The target was a bacterial protein containing a TipAS antibiotic-recognition domain, and the sequence used may cover only one domain. The site combined several helical stretches with an adjoining loop, offering aromatic, aliphatic and charged side chains.

Target sequence: MNEEILNKGYSASLEFGENFHKPIIDIVAELYPYIPDDEKNSIADYIGQTRDAIENFFYDKYDYKNEKANKELQHQGKQWIEKKYCWMNSENINRAAVQGMYYAWHS

Starting binder, a 116-residue nanobody: EVQLVESGGGLVQPGRSLTLSCAASGFIRSIRVYGWYRQAPGKQRELVAAIAGGFTDYADSVKGRFTISRDNAKNSIYLQMNSLRPEDTALYYCAALSYALGVLYWGQGTQVTVSS

Backbone model:
């Protein structure tokens, strides 16, 4: 899969506003209308799985009683994301970790 | 599988308030986004409000009047509807959403009727 497409699609999927409740397949189709439909589906599925995996990482490890551990978790999470998703740029790694901590806190 | 059961609908006078509840059960751990949709007679089903963690979004027609909230301990999603208008009359649906696919699961709906 093309790294530029993955990064743009992933970034758009994290945005609030018009994209907040929009399915990732629709976001991909809007950004890249001319790629084949089976490719759009594969990209959307992969981005969705990536969001689920990252959010579950933070959800499983977050400890609302330990702010110090949570600051370490955010750093450890960024390192984990970087190793697992080598295509992901640093802006997306940072956004993913910040949002992952936020969703875990609000769980 | 996820089950969504709405309650709290009814007949109310304009200007009054009503709270809708949605009980979620089953494999709900992976569900991050919930929403309330409505379908008025002769109209398409429309998103009213959505919630993911602490982030919420609302249809313009209900901003400032409706509030979506979530109780993770009870696995319940609420829609507080204040200052109800006749145009809010609709069948209201709770929905569980997927990032990839949009709405994965629908509730059966609860009727809200706002009339004198």
């Amino acid at each position: 899969m093309n790294e530029e497409i993955l990064n743009k699609g992933y970034s758009a999927s994290l945005e609030f506003g018009e994209n907040f409740h929009k399915p990732i397949i629709d976001i991909v189709a809007e950004l890249y209308p001319y790629i084949p439909d089976d490719e759009k589906n594969s990209i959307a599925d992969y981005i969705g799985q990536t969001r689920d995996a990252i959010e579950n990482f933070f959800y499983d490890k977050y400890d609302y009683k330990n702010e110090k551990a949570n600051k370490e978790l955010q750093h450890q999470g960024k390192q984990w994301i970087e190793k697992k998703y080598c295509w992901m740029n640093s802006e997306n790694i940072n956004r993913a970790a910040v949002q992952g901590m936020y969703y875990a806190w609000h769980s | 599988e996820v089950q969504l059961v709405e309650s709290g609908g009814g007949l109310v006078q304009p200007g009054r308030s009503l709270t809708l509840s949605c009980a979620a059960s089953g494999f709900i751990r992976s569900i991050r986004v919930y929403g309330w949709y409505r379908q008025a007679p002769g109209k398409q089903r429309e998103l009213v409000a959505a919630i993911a963690g602490g982030f919420t979004d609302y249809a313009d027609s209900v901003k400032g009047r409706f509030t979506i909230s979530r109780d993770n301990a009870k696995n319940s999603i609420y829609l507080q509807m204040n200052s109800l208008r006749p145009e809010d009359t609709a069948l209201y649906y709770c929905a569980a959403l997927s990032y990839a696919l949009g709405v994965l699961y629908w509730g059966q709906g609860t009727q809200v009727t706002v009339s004198s």

All structures and outcomes here were computed, so they are plausible predictions that no experiment has checked. Numbering is sequential along each chain and follows no antibody scheme.

At the start, the binder's CDR1 loop used Arg29 and Arg32 to form salt bridges with target Asp60 and Glu55, respectively. CDR2 gathered around target Phe20, with His21, Phe16, Tyr102 and Tyr103 also in contact. In CDR3, Tyr99 and Ala100 made backbone hydrogen bonds to target Ile24 and Ile25. This design was the first baseline, and each mutant was built on, and compared with, the best design up to that point.

On this prediction, swapping binder Gly53 to Pro would make binding far weaker. The CDR2 glycine had only grazed target Tyr103 and His106, yet the mutant could not be placed reliably. Proline's ring may have restricted the loop's backbone too much.

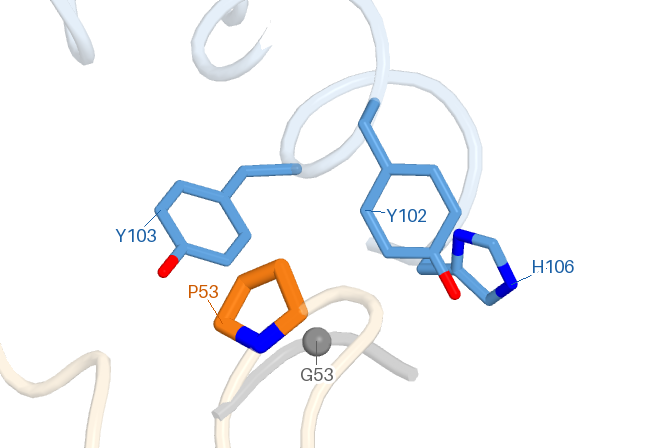
Gly53 to Pro, laid onto the earlier pose near target Tyr102, Tyr103 and His106, with the old residue gray, the new one orange and the target's residues blue. Throughout, dashed lines are the polar contacts of just the one model drawn; the text goes by what most predictions agree on, which may be fewer bonds.

Per the model, binding after Ala52 to Arg in CDR2 moved neither up nor down to any clear degree. Arginine kept alanine's contact with target Phe20 and added packing and a hydrogen bond to Tyr103. It also came close to the positive target Arg51, which may have offset those gains. The swap was not kept.

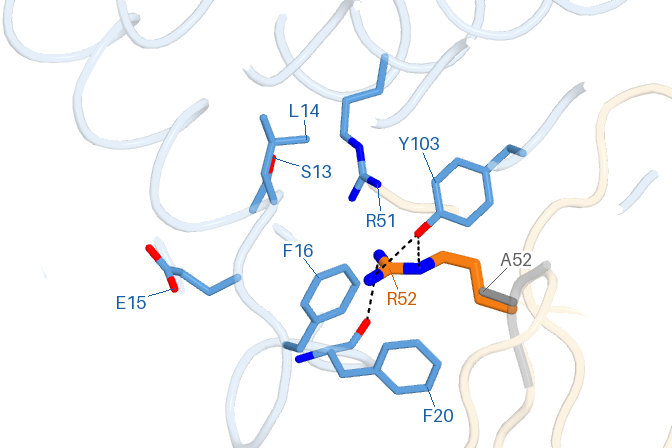
Ala52 to Arg, with target Phe16, Phe20, Arg51 and Tyr103.

Changing Gly53 to Ser was predicted to make the binder hold the target far worse. Glycine's marginal contact with target Tyr103 and His106 gave way to no dependable pose at all. The contacts did not explain why so small a side chain cost so much.

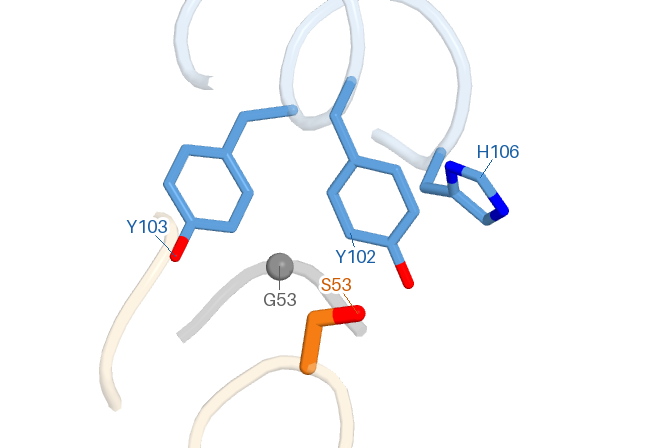
Gly53 to Ser, with target Tyr102, Tyr103 and His106.

Binding-wise, the mutant pairing Arg29 to Val with Tyr99 to Phe was severely impaired in the model, and its placement was uncertain. Valine could not reproduce the CDR1 salt bridge to target Asp60, and phenylalanine lacked the hydroxyl available for hydrogen bonds to target Arg51 and Glu55. Either loss could have mattered.

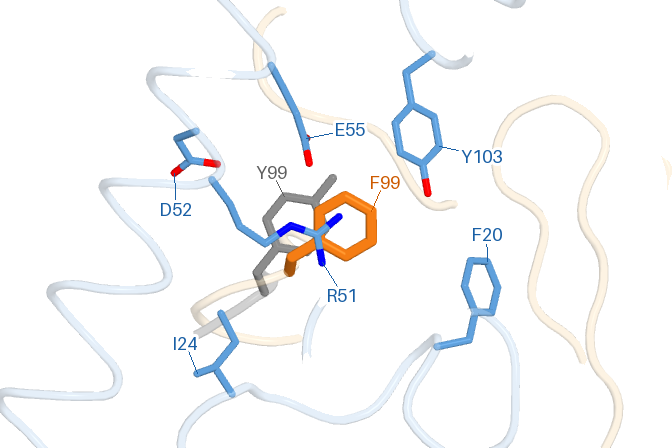
Tyr99 to Phe, with target Ile24, Arg51, Asp52 and Glu55.

If I had to sum up the prediction for Ala52 to Trp, it would be far worse. Alanine had rested against target Phe20, whereas the mutant found no convincing position. The broad, rigid indole was perhaps harder to accommodate than the flexible arginine had been.

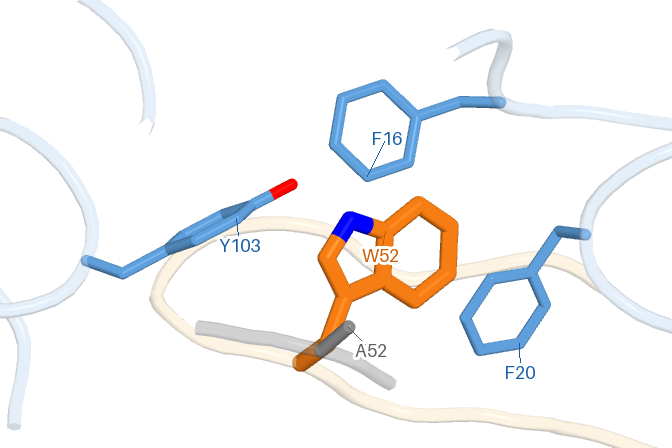
Ala52 to Trp, with target Phe16, Phe20 and Tyr103.

Grafting Arg29 to Phe and Ile51 to Trp onto the baseline loosened its predicted grip. Binder Phe29 touched target Asn56, replacing arginine's contacts with Tyr59 and Asp60. In CDR2, Ile51 had brushed target Phe20, but tryptophan made no consistent contact. Binder Ala50 also left target Phe20, and binder Tyr99 lost its hydrogen bond to target Arg51, suggesting a disturbance beyond the swapped positions.

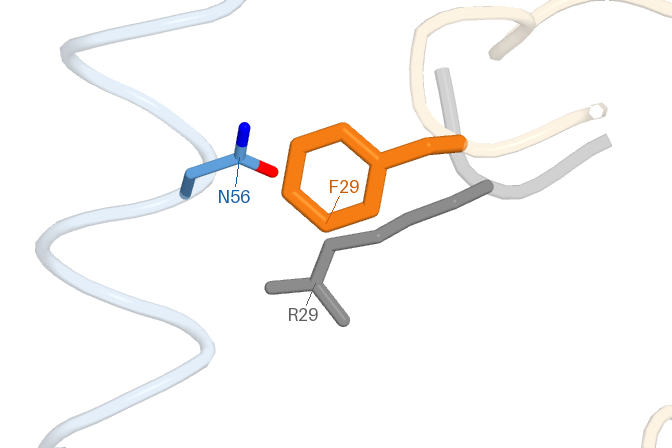
Arg29 to Phe beside target Asn56, with the old binder laid onto the new pose.

On this prediction, Phe55 to Leu together with Leu101 to Ala would make binding stronger. In CDR2, Leu55 stayed against target Phe16 and Phe20 while giving up Tyr102 and Tyr103. In CDR3, Ala101 skimmed target Pro23, as leucine had, and also Ile25. Smaller side chains may have eased the fit, although neither swap was tested alone. This mutant became the baseline.

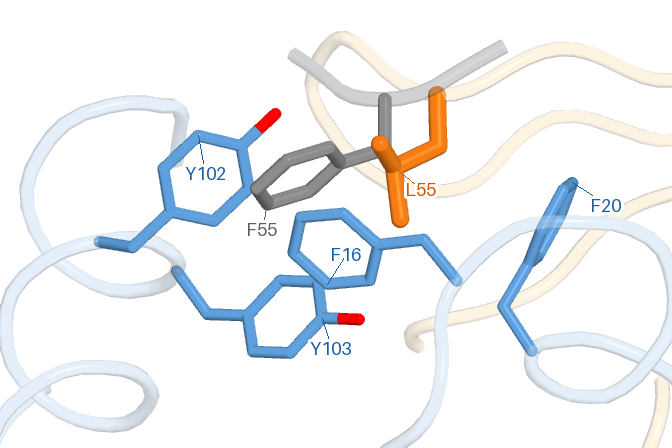
Phe55 to Leu, with target Phe16, Phe20, Tyr102 and Tyr103.

Per the model, binding after Arg32 to Asn and Gly54 to His moved sharply downward, leaving no trustworthy pose. Binder Arg32 had paired with target Glu55 and hydrogen-bonded to Asn56, while the backbone of binder Gly54 had bonded to target Tyr102. The lost charge, the added bulk in CDR2 or both could have been responsible.

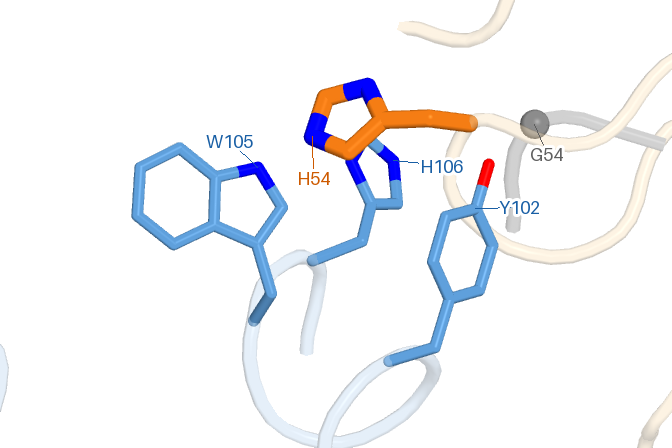
Gly54 to His, with target Tyr102, Trp105 and His106.

The combination of Val33 to Ile, Ile51 to Met, Ala52 to Arg and Asp57 to Tyr was predicted to make the nanobody bind better. Binder Ile33 retained contact with target Phe20 and His21, and binder Met51 remained peripheral. Binder Arg52 lay against target Phe20 and Tyr103 and, though near Arg51 again, now formed a salt bridge with Glu55. Binder Tyr57 gave up aspartate's hydrogen bond to target His21 but covered Glu18 as well as Phe20 and His21.

Elsewhere, binder Arg32 and Lys63 gained salt bridges to target Asp52 and Glu18, respectively, while binder Ala50 and Asn72 lost contacts. Better charge pairing plausibly contributed, but no single swap could be credited. All four entered the baseline.

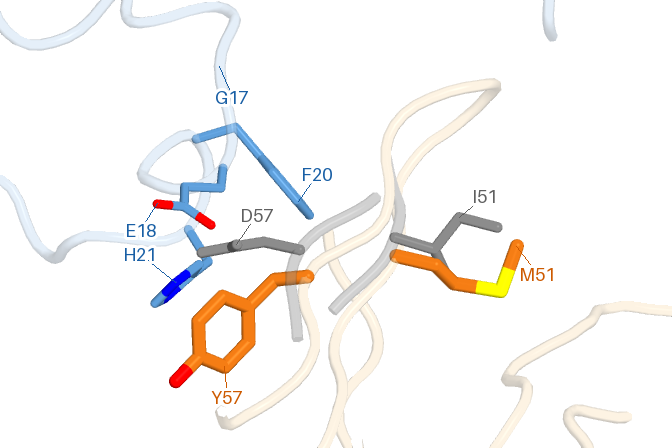
Asp57 to Tyr and Ile51 to Met, with target Gly17, Glu18, Phe20 and His21.

In terms of modelled binding, the Ile33 to Asn mutant was impaired. This CDR1 position traded packing on target Phe20 for hydrogen bonds to the Phe20 backbone and His21, and binder Gly35 and Tyr37 also bonded to that histidine. Meanwhile, binder Arg29 lost target Tyr59 and Asp60. The new polar contacts apparently did not repay the losses, perhaps because polar groups must shed water to be buried.

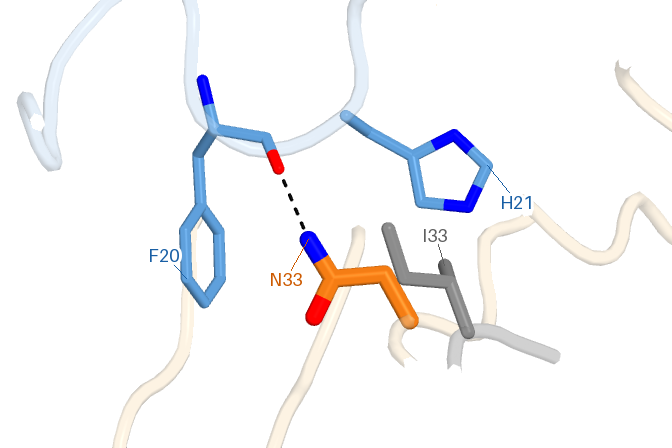
Ile33 to Asn, with target Phe20 and His21.

Summed up in a word, the prediction for Gly53 to Ala was better. Alanine settled against target His106, which glycine had scarcely reached. Binder Arg32 gained packing on target Glu55, although binder Ile33 left target His21 and binder Arg29 lost its contacts. A small nonpolar methyl may have suited this spot better than serine or proline, but those were tried on the starting design, so the comparison was imperfect. Ala53 joined the baseline.

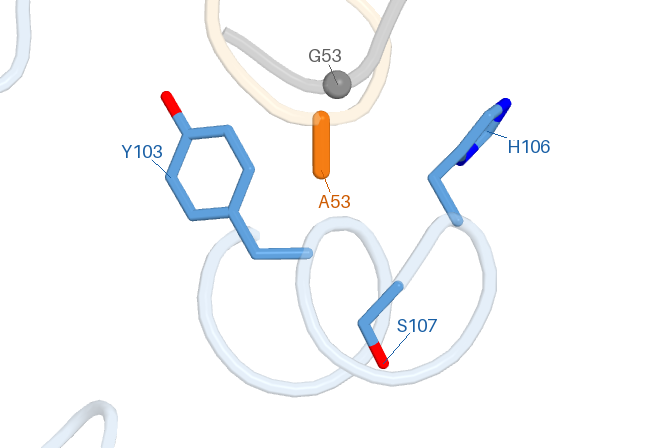
Gly53 to Ala, with target Tyr103, His106 and Ser107.

Putting Arg52 to Tyr into this baseline loosened its computed grip. Tyrosine still touched target Phe20 and Tyr103, but offered Glu55 a hydrogen bond in place of a salt bridge. Binder Gly54 lost its bond to target Tyr102, and binder Ile33 came away from target Phe20. Arginine's charge and flexibility seemed the better match in this setting.

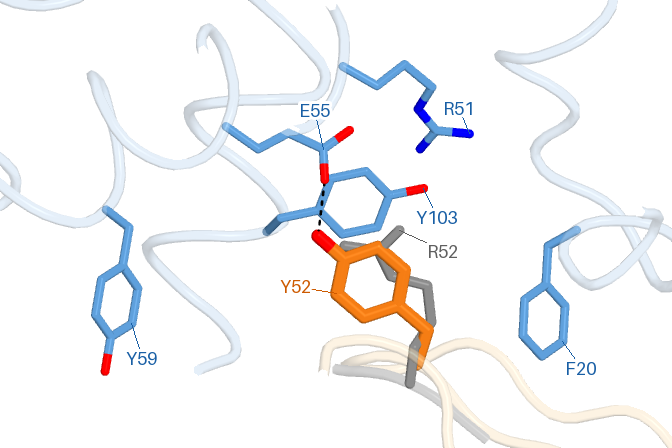
Arg52 to Tyr, with target Phe20, Arg51, Glu55 and Tyr103.

On this prediction, Arg52 to Tyr combined with Leu55 to Ile would make binding much weaker. Tyrosine again forfeited the salt bridge to target Glu55. Binder Ile55 kept target Phe16 and Phe20 but touched Tyr102 instead of Tyr103. The drop exceeded that for tyrosine alone, suggesting that branching next to the backbone fitted position 55 poorly in this combination.

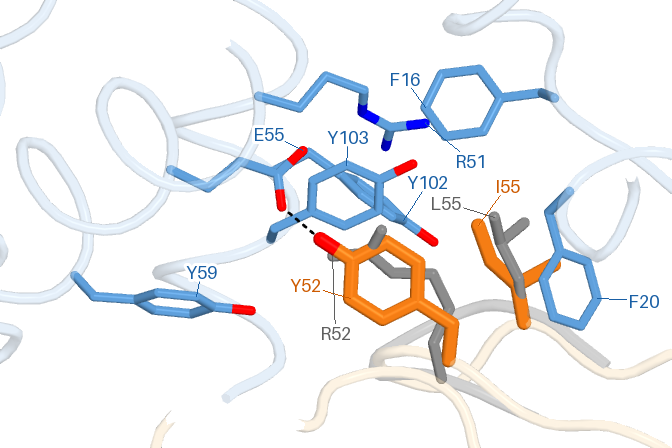
Arg52 to Tyr and Leu55 to Ile, with target Phe16, Phe20, Glu55, Tyr102 and Tyr103.

After Arg32 to Val, Arg52 to Ala, Leu55 to Phe and Ala100 to Gln, modelled binding moved steeply downward, with no reliable complex. Both arginines that had paired with target Glu55 were gone, a plausible cause. However, the larger side chain at binder position 55 could also have interfered, as could glutamine where CDR3 had met the backbone of target Ile24 and Ile25.

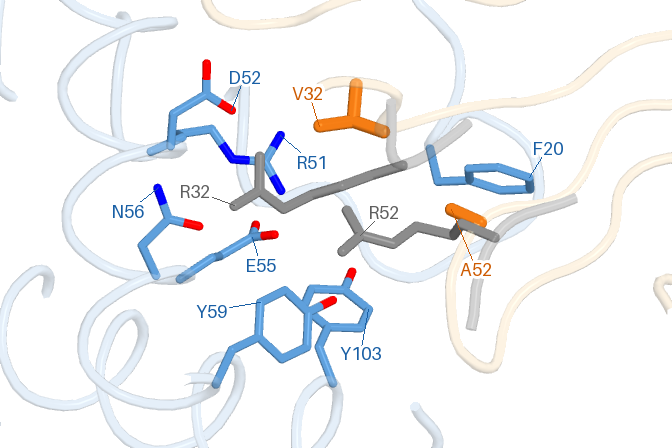
Arg32 to Val and Arg52 to Ala, laid onto the earlier pose near target Phe20, Asp52, Glu55 and Tyr103.

Swapping Arg32 to Tyr and Leu55 to Lys made the nanobody bind far worse in the prediction, and no pose could be trusted. The first swap removed the charge that had engaged target Asp52 and Glu55. The second put a charge where leucine had nestled among target Phe16, Phe20 and Tyr103. Both looked unfavorable, but their effects could not be separated.

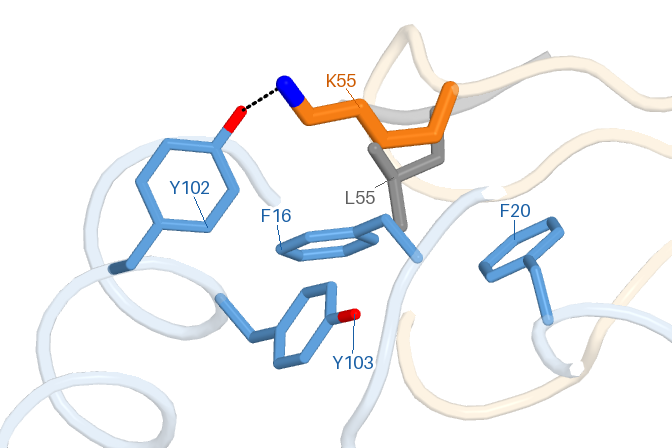
Leu55 to Lys, with target Phe16, Phe20, Tyr102 and Tyr103.

Binding-wise, the mutant with Tyr99 to Arg and Ala101 to Leu was predicted to be badly impaired. Binder Tyr99 had lain across target Arg51, Asp52 and Glu55. Arginine kept the backbone bond to target Ile24 but reached toward the backbone of Ser13, Phe20 and Lys22, with its charge near Arg51. Binder Leu101 packed against target Ile25. Repulsion and the loss of the tyrosine's contacts may have outweighed these additions.

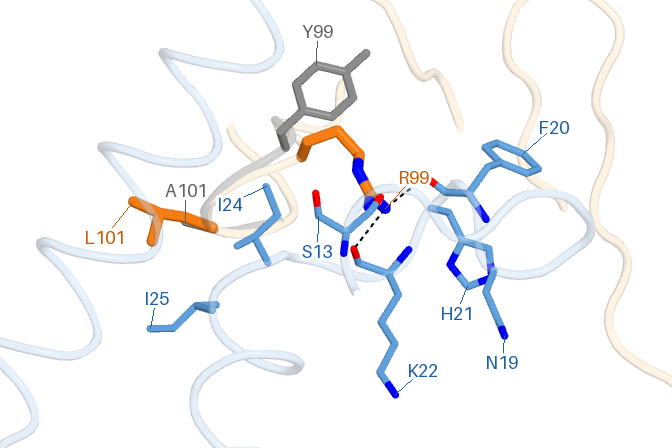
Tyr99 to Arg and Ala101 to Leu, with target Ser13, Phe20, Lys22, Ile24 and Ile25.

My short summary of Ile33 to Tyr, Tyr57 to Ala, Leu97 to Ala and Tyr99 to Trp, as modelled, was far worse. The swaps enlarged two packed side chains, removed the ring covering target Glu18, Phe20 and His21, and trimmed a CDR3 leucine that had only grazed that histidine. Without a credible pose, the damage could not be traced to any one of them.

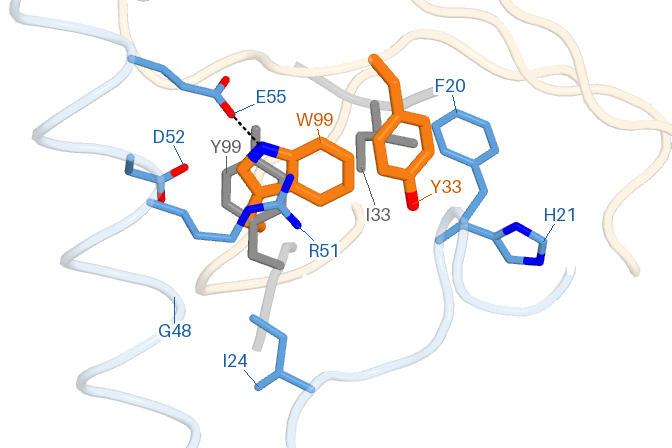
Tyr99 to Trp and Ile33 to Tyr, with target Phe20, His21, Ile24, Arg51 and Glu55.

Grafting Arg32 to Ala, Arg52 to Leu, Gly54 to Asp and Leu55 to Val onto the baseline greatly loosened its predicted grip and left its position unresolved. The mutant lacked both arginines facing target Glu55, carried an acid where glycine had bonded to target Tyr102, and had less reach toward target Phe16 and Phe20. Charge pairing and packing probably both suffered.

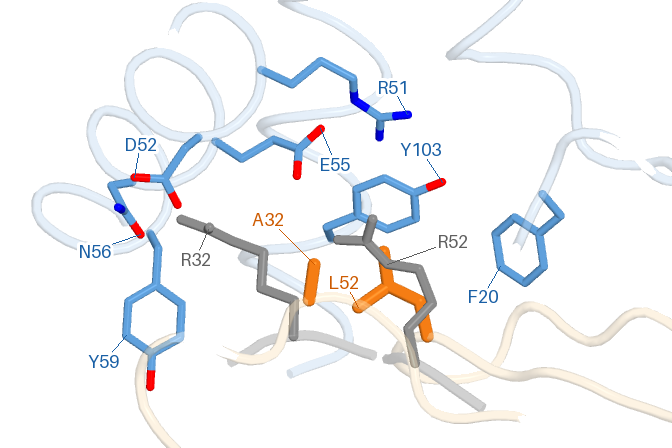
Arg52 to Leu and Arg32 to Ala, with target Phe20, Asp52, Glu55, Tyr59 and Tyr103.

The best design overall was the baseline established by Gly53 to Ala, which also carried Val33 to Ile, Ile51 to Met, Ala52 to Arg, Phe55 to Leu, Asp57 to Tyr and Leu101 to Ala. It was predicted to bind far better than the start, with a confidently modelled interface.

Final sequence: EVQLVESGGGLVQPGRSLTLSCAASGFIRSIRIYGWYRQAPGKQRELVAAMRAGLTYYADSVKGRFTISRDNAKNSIYLQMNSLRPEDTALYYCAALSYAAGVLYWGQGTQVTVSS

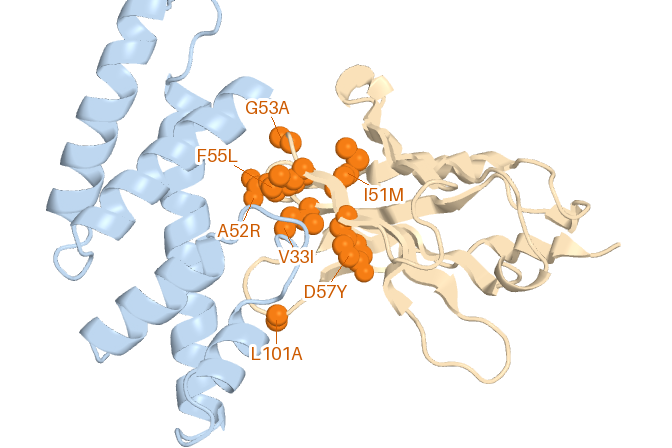
The final complex, with the target pale blue, the binder pale orange and side chains that differ from the start as orange spheres.

The predictions favored a binder that surrounded target Phe20 and its neighbors with nonpolar surface, supplied by isoleucine at binder position 33, leucine at 55 and a tyrosine ring at 57. They also favored long, positive side chains facing the target's acids, with binder Arg32 reaching target Asp52 and Glu55 and binder Arg52 sharing that glutamate, although Arg52 had brought no gain alone in the starting design. Small binder residues, Ala53 and Gly54, suited the approach to target His106 and Tyr102. In CDR3, Tyr99 and Ala100 held the backbone of target Ile24 and Ile25.

The predictions disfavored tryptophan or tyrosine at binder position 52, proline or serine at 53, and asparagine at 33. Every mutant that replaced binder Arg32, Gly54 or Tyr99 also fared far worse, though always alongside other swaps, so the cautious choice would be to preserve all three.